Biochemist: What are we starting from?

Structural biologist: A 79-residue minibinder against a lipoprotein with a Yx(FWY)xxD motif, possibly just one domain of it. Every structure and outcome here is a prediction, with no binding measurements behind it.

Target: MLKISSTLKALLTAAALASSGLAFAAEPGMAQDGILTQHSGLTLYTFDKDSGGKSACNDQCAVNWPPLFAEATDKPSGKWTTIKRDDGKMQWAYDGKPVYGYKDDKKAGDKTGDGKGGAWHVVKP

Starting binder: SIAEEIQRIMDRMFKILYVQKQRIERRIAEFLARALREGDEEGVDFSELERLLRQLEEVERQTERLREIYVAFQDYIAQ

Modelled complex:
């Protein structure tokens, strides 16, 4: 009989629920220490070249700055809205601006993307 | 793509853990409120608080572990 740690069992249960498509109606992020984060605790950023509610960050840019993806069925809540990306996938926007993670942030509280290229900024809700 | 689907699944897993954390935090707040109202009675059972704190620590550890997996996944797809 296999023994599975409580951590692994809980992660497998969460993965099974996520795979079943059981989504909870909640906002996709939160404010932590005065900045906007994902539920992972990883920081969210805006990109100055985005305009008119459209993302200008595609291809390699989106690998470096992963969009916070939304589902087609996700509904606006507060300052959270969704926008359609060039490839047809949906992305979350906060206060009208599409939001992204940053590939080099490793731990909750990391803000290593702030000020990158003079165009990437943390979001102060 | 498959990578984007995996990312969405992980985002849902983080949301599930976050909701569990909020539930535990609410129970801790309710316990503390009750203990303050009844603090001069010997009926306060601090073992419940200890259990809730252990549950909170466990959820936080699970979230940290999932974040490590997510970061490793992001590093993999960036190659």
């Amino acid at each position: 009989m296999l023994k599975i740690s409580s951590t692994l069992k809980a992660l497998l249960t969460a993965a099974a629920l996520a795979s079943s498509g059981l989504a909870f109606a909640a906002e996709p992020g939160m404010a932590q220490d005065g900045i906007l984060t994902q539920h992972s605790g990883l920081t969210l950023y805006t990109f100055d070249k985005d305009s008119g509610g459209k993302s200008a960050c595609n291809d390699q840019c989106a690998v470096n700055w992963p969009p916070l993806f939304a589902e087609a069925t996700d509904k606006p809540s507060g300052k959270w809205t969704t926008i359609k990306r060039d490839d047809g996938k949906m992305q979350w926007a906060y206060d009208g601006k599409p939001v992204y993670g940053y590939k080099d942030d490793k731990k909750a509280g990391d803000k290593t993307g702030d000020g990158k290229g003079g165009a990437w900024h943390v979001v102060k809700p | 793509s498959i990578a984007e689907e995996i990312q969405r699944i992980m985002d849902r897993m983080f949301k599930i853990l976050y909701v569990q954390k909020q539930r535990i935090e609410r129970r801790i707040a309710e316990f503390l409120a009750r203990a303050l109202r009844e603090g001069d009675e010997e009926g306060v059972d601090f073992s419940e608080l200890e259990r809730l704190l252990r549950q909170l620590e466990e959820v936080e550890r699970q979230t940290e572990r999932l974040r490590e997996i997510y970061v490793a996944f992001q590093d993999y797809i960036a190659q």

The binder uses two helices. The first lies along the target's Phe69, His39 and Phe24, with salt bridges to Lys89 and Glu71. The second meets the target's Leu42, Lys106 and Lys107, and reaches its N-terminal region around Leu11. Each trial alters the best design so far, the parent.

Biochemist: What happens with R67Y?

Structural biologist: The binder's Arg67 hydrogen-bonds to the backbone of target Ser40 and rests against Leu42 and Lys107. With tyrosine, predicted binding is greatly reduced. No reliable binding mode emerges, perhaps because a rigid ring cannot reproduce arginine's reach to that backbone.

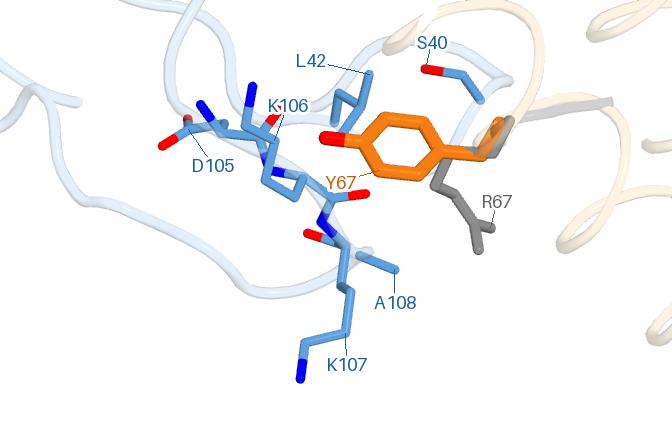
R67Y near target Ser40, Leu42 and Lys107, with the old side chain gray, the new one orange and target residues blue. In every panel, a dashed line is a polar contact in that particular model; only those that persist from model to model count as bonds in the text.

Biochemist: And Q7A?

Structural biologist: Gln7 hydrogen-bonds to the target's Pro67 backbone and lies against its Phe69. The change is predicted to impair binding. Alanine holds neither contact, and the binder's Lys15 and Ile16 lose packing too, so the glutamine may help seat the first helix.

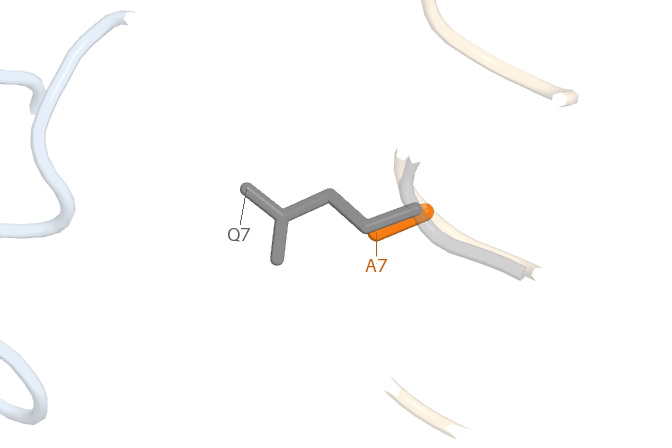
Q7A, with no target residue close enough to draw.

Biochemist: What about Y18W with Q74L?

Structural biologist: Tyr18 sits against target Met30 and His39, while Gln74 only grazes target Pro66. Predicted binding is improved, and this becomes the parent. Tryptophan keeps the same partners, and leucine settles onto Pro66. Both offer more nonpolar surface, a plausible benefit, but neither can be credited alone.

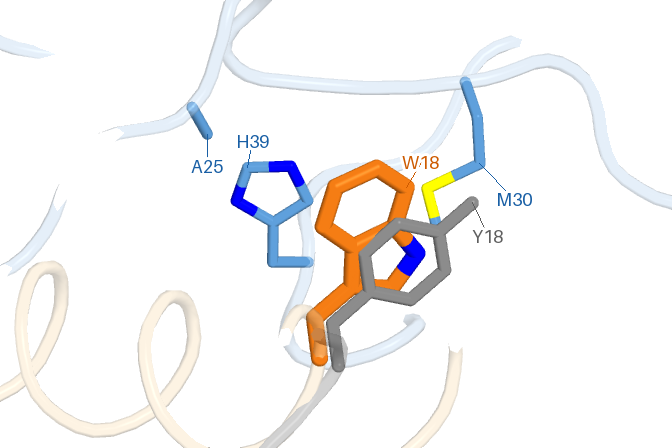
Y18W beside target Ala25, Met30 and His39.

Biochemist: How does Y70D fare?

Structural biologist: Tyr70 leans on the target's Leu42. Aspartate brings a large reduction in predicted binding, and the binder finds no dependable placement. A short, charged side chain is probably a poor cover for leucine.

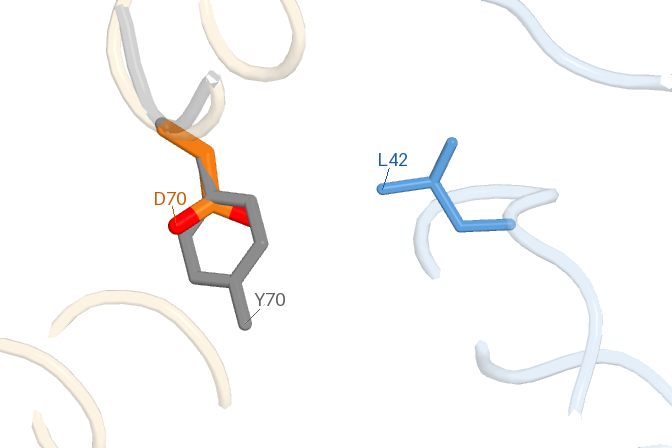
Y70D beside target Leu42.

Biochemist: And F14Y?

Structural biologist: Phe14 rests on target His39 and Ser40. The change is predicted to impair binding severely. The model gives no trustworthy complex; the added hydroxyl may lack room or a hydrogen-bond partner.

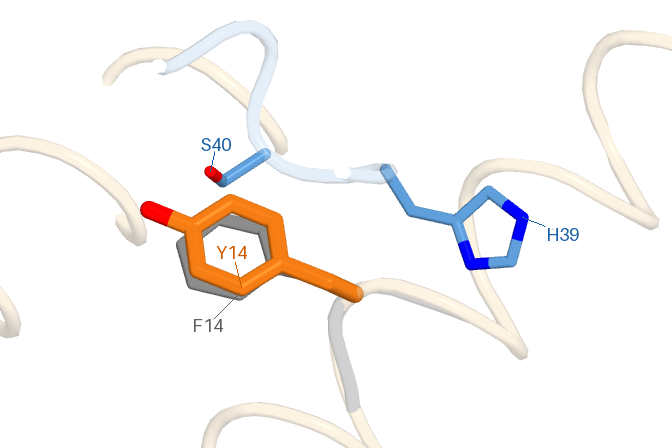
F14Y beside target His39 and Ser40.

Biochemist: What does I69V do?

Structural biologist: The binder's Ile69 has no stable contact with the target. Predicted binding is essentially unchanged, so the parent stays. The binder shifts, but valine also makes no lasting contact, which may explain the tolerance.

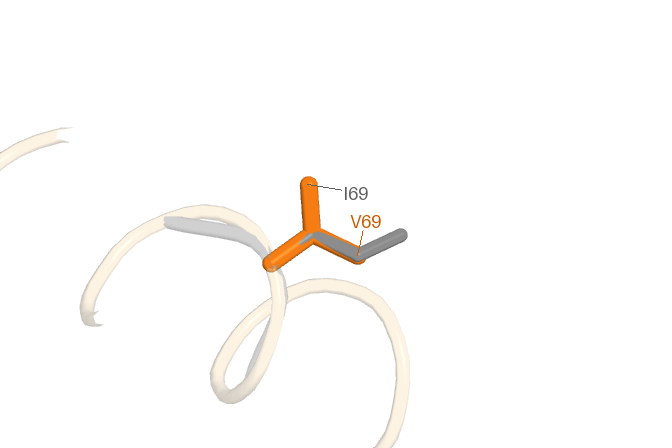
I69V, with no target residue within drawing range.

Biochemist: What about Q62L?

Structural biologist: Gln62 touched target Thr7 and Ala10 at the start, but has no consistent partner in this parent. Leucine leaves predicted binding about the same and is not kept. It does lie against those two residues, apparently to little benefit.

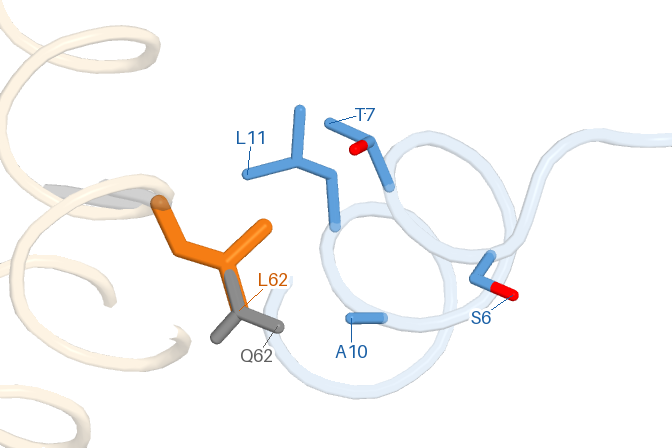
Q62L near target Ser6, Thr7, Ala10 and Leu11.

Biochemist: And R8N?

Structural biologist: Arg8 only skims the target's Phe69, Ala70, Glu71 and Lys89. Predicted binding is sharply reduced. Asparagine still brushes Phe69 and Glu71, so the contacts hardly explain it, though losing a positive charge near Glu71 could matter.

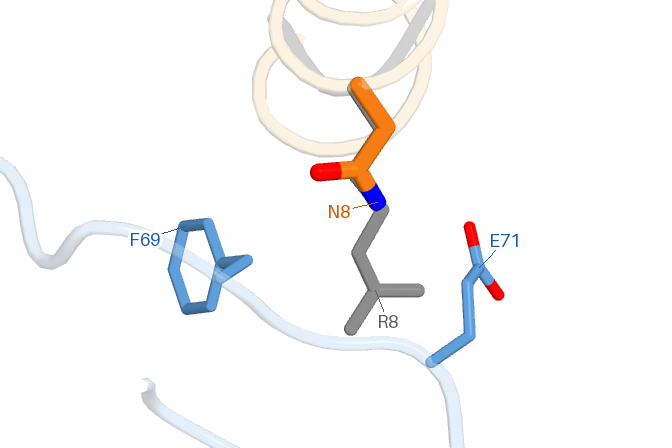
R8N near target Phe69 and Glu71.

Biochemist: How about E4D together with F14Y?

Structural biologist: Glu4 lies against target Phe69 and forms a salt bridge with Lys89, close to the similarly charged Asp87. Phe14 still rests on target His39 and Ser40. The pair is predicted to impair binding greatly, leaving no credible placement. F14Y did that alone, so the effect of E4D is unknown.

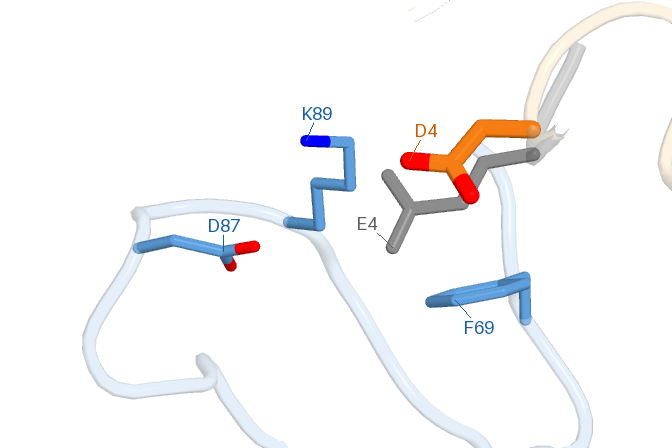
E4D near target Phe69, Asp87 and Lys89.

Biochemist: What happens with E58A?

Structural biologist: Glu58 no longer holds its initial hydrogen bond to target Ser6, or any other stable contact. Predicted binding is about unchanged, and the parent stands. Alanine has no partner either, suggesting this position contributes little.

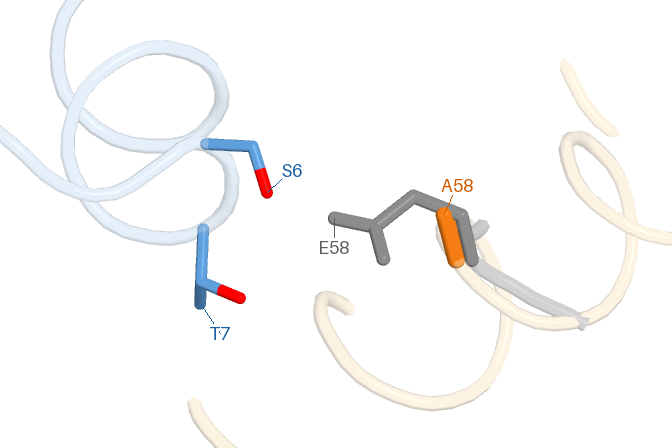
E58A near target Ser6 and Thr7.

Biochemist: And L74Y?

Structural biologist: The binder's Leu74 sits on target Pro66. With tyrosine, predicted binding is much reduced. The new residue touches the target's Pro66 and Lys103 and hydrogen-bonds to its Val63 backbone, but the binder moves. Fitting the larger ring may cost more than those contacts return.

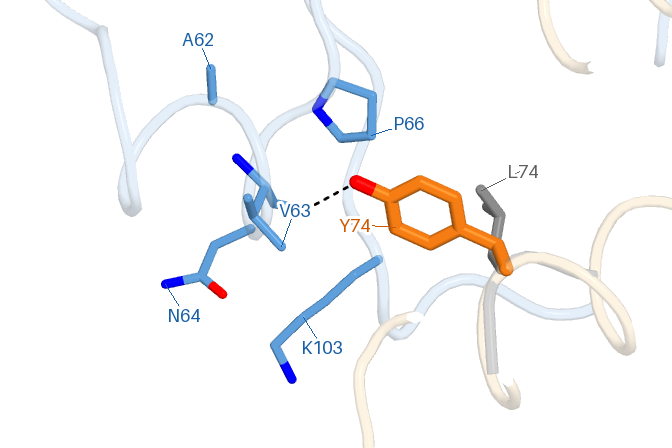
L74Y near target Val63, Pro66 and Lys103.

Biochemist: What about L66I?

Structural biologist: Leu66 began against target Leu11 but has no persistent contact in this parent. Isoleucine is predicted to impair binding. It gains no contact, and the binder shifts. The contacts give no explanation, although isoleucine's branching near the backbone could disturb the helix.

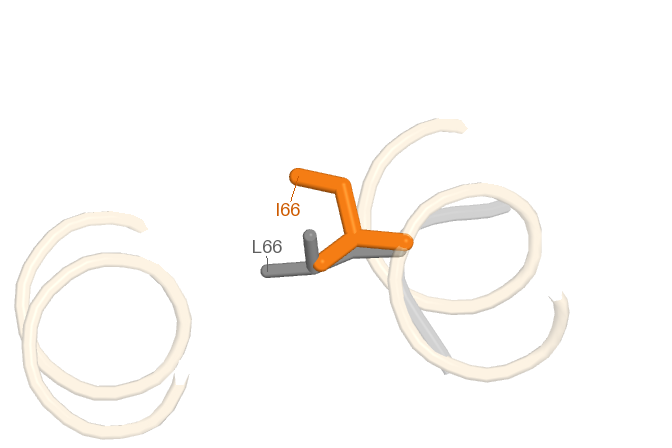
L66I, with no target residue near enough to show.

Biochemist: How does R67Y fare on this parent?

Structural biologist: Arg67 hydrogen-bonds to the target's Ser40 backbone and touches Leu42, Lys107 and now Ala108. Predicted binding is again greatly reduced. The binder's placement becomes uncertain, supporting the idea that this spot needs a long, flexible hydrogen-bond donor.

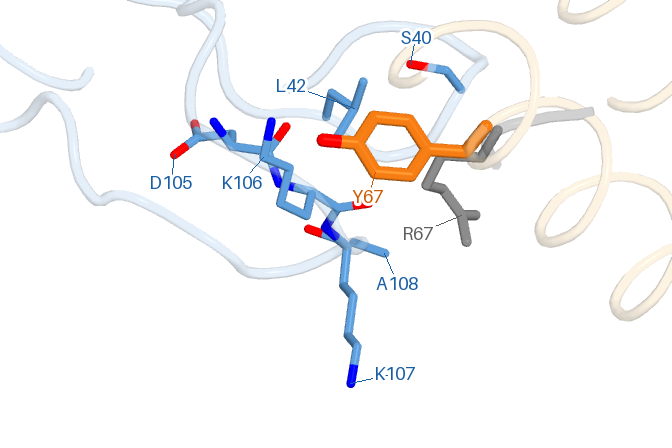
R67Y near target Ser40, Leu42, Lys107 and Ala108.

Biochemist: And R12I with V71E?

Structural biologist: The binder's Arg12 forms a salt bridge with the target's Glu71, while the binder's Val71 rests against target Lys106. Together the changes cause a large drop in predicted binding, and no convincing complex forms. Isoleucine cannot keep the bridge, and glutamate replaces a nonpolar contact with a charge; either or both could be responsible.

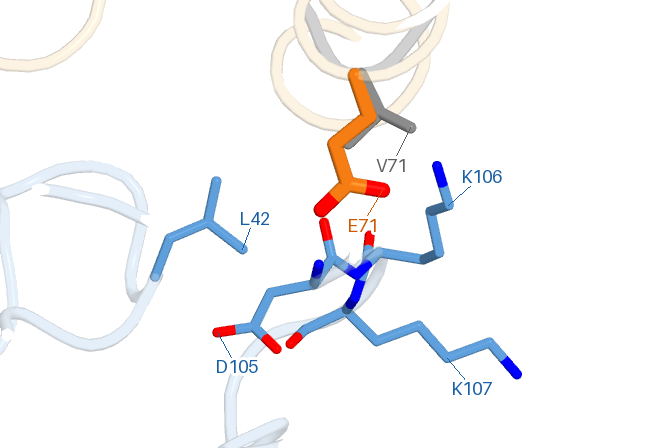
V71E near target Leu42, Asp105, Lys106 and Lys107.

Biochemist: What does I69K do?

Structural biologist: The binder's Ile69 still lacks a regular partner. Lysine leaves predicted binding essentially unchanged and is not carried forward. It makes no lasting contact itself. Elsewhere, binder Asp40 pairs with target Lys9 and binder Phe46 meets target Ile4, without evident gain.

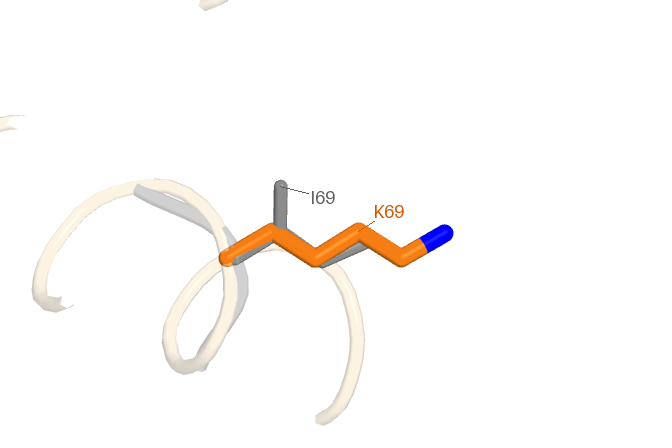
I69K, with no target residue close enough to appear.

Biochemist: What about E25R?

Structural biologist: Glu25, on the first helix, has no stable contact with the target. Arginine is predicted to improve binding, giving a new parent. It hydrogen-bonds to the backbone of target Ala18 and Ser20 and lies against Ala18 and Leu22. The binder shifts, bringing its Trp18 onto target Ala25, and its Ile28 and Leu32 onto target Ala15. Arginine can donate hydrogen bonds to backbone carbonyls, as glutamate cannot, which probably helps secure this stretch.

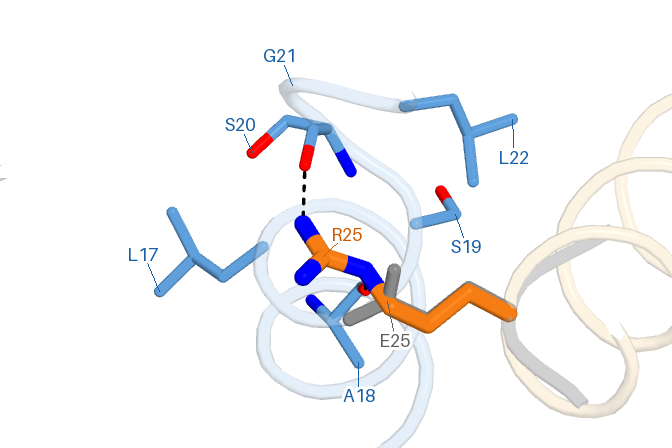
E25R near target Ala18, Ser20 and Leu22.

Biochemist: And D11Q?

Structural biologist: Asp11 makes only glancing contact with target Gln38 and Leu68. Predicted binding is improved, and the change joins the parent. Glutamine hydrogen-bonds to the backbone of target Pro67 and Phe69 and nestles against Leu68 and Phe69. Its longer, neutral amide likely suits that exposed backbone. Meanwhile the binder's Gln7 gives up its own bond to Pro67, and Arg25 loses its packing against target Ala18.

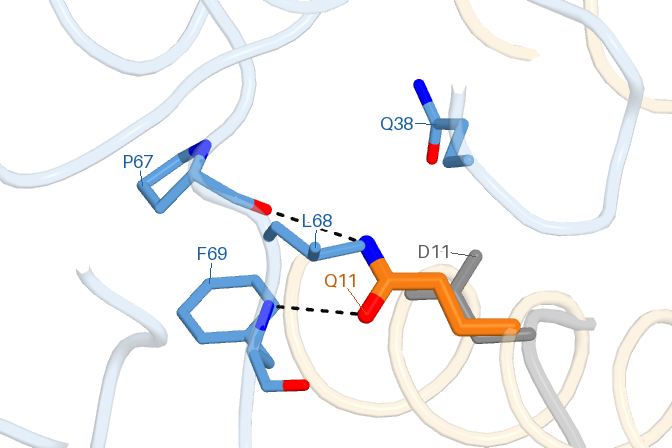
D11Q near target Gln38, Pro67, Leu68 and Phe69.

Biochemist: How about E4A with E60A?

Structural biologist: Glu4 still touches target Phe69 and bridges to Lys89, near Asp87; Glu60 has no regular partner. Predicted binding is about the same, so the parent is retained. Ala4 touches only target Lys89, and Ala60 holds no contact. The binder shifts, its Gln11 stops packing against target Phe69, and its Arg25 loses its backbone bonds. Relief from repulsion by Asp87 might offset the losses, but the changes cannot be separated.

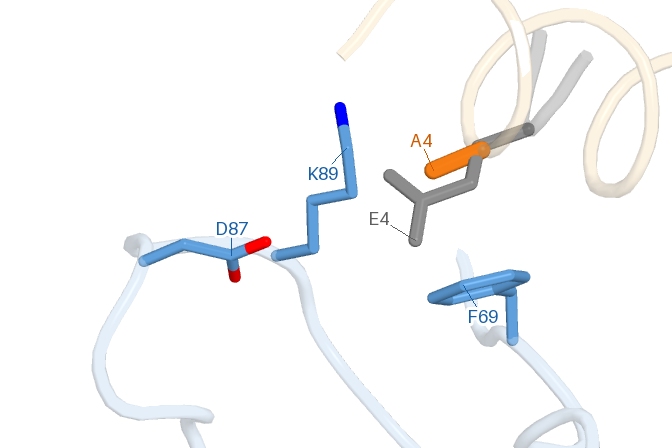
E4A near target Phe69, Asp87 and Lys89.

Biochemist: Which design comes out best overall?

Structural biologist: The one carrying D11Q, Y18W, E25R and Q74L. Its predicted binding is greatly improved over the start, and its interface is modelled with confidence.

Final binder: SIAEEIQRIMQRMFKILWVQKQRIRRRIAEFLARALREGDEEGVDFSELERLLRQLEEVERQTERLREIYVAFLDYIAQ

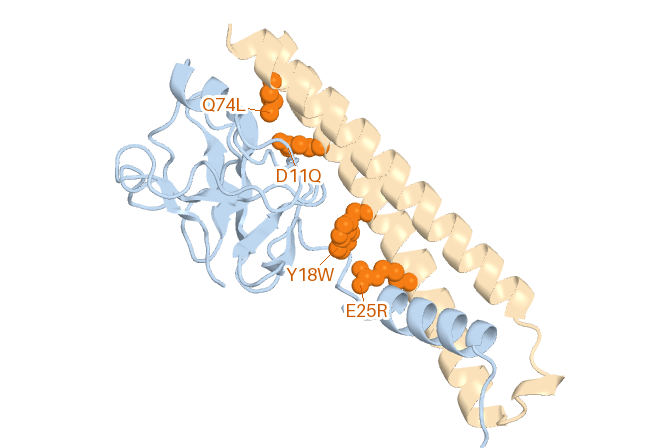
The final complex, with the target pale blue, the binder pale orange and side chains that differ from the start as orange spheres.

Biochemist: So what does this target want from a binder?

Structural biologist: The predictions favor long side chains that hydrogen-bond to its backbone: binder Gln11 at target Pro67 and Phe69, Arg25 at Ala18 and Ser20, and Arg67 at Ser40. They also favor keeping the binder's Gln7 against target Phe69, and its Arg8 and Arg12, which both end up bridging to target Glu71.

Around these, they favor well-fitted aromatic and nonpolar groups: binder Phe14 on target His39 and Ser40, and Tyr70 on Leu42. Binder Trp18 on target Met30 and Leu74 on Pro66 are supported as a pair. The binder's Ile28, Leu32, Phe46, Leu49 and Leu53 cover the target's N-terminal helix, though no trial tests them.

The predictions argue against tyrosine at binder positions 14, 67 and 74, aspartate at 70, isoleucine at 66, shortening Gln7 or Arg8, and combining R12I with V71E. Positions 58, 62 and 69 tolerate the changes tried, but show no gain from them.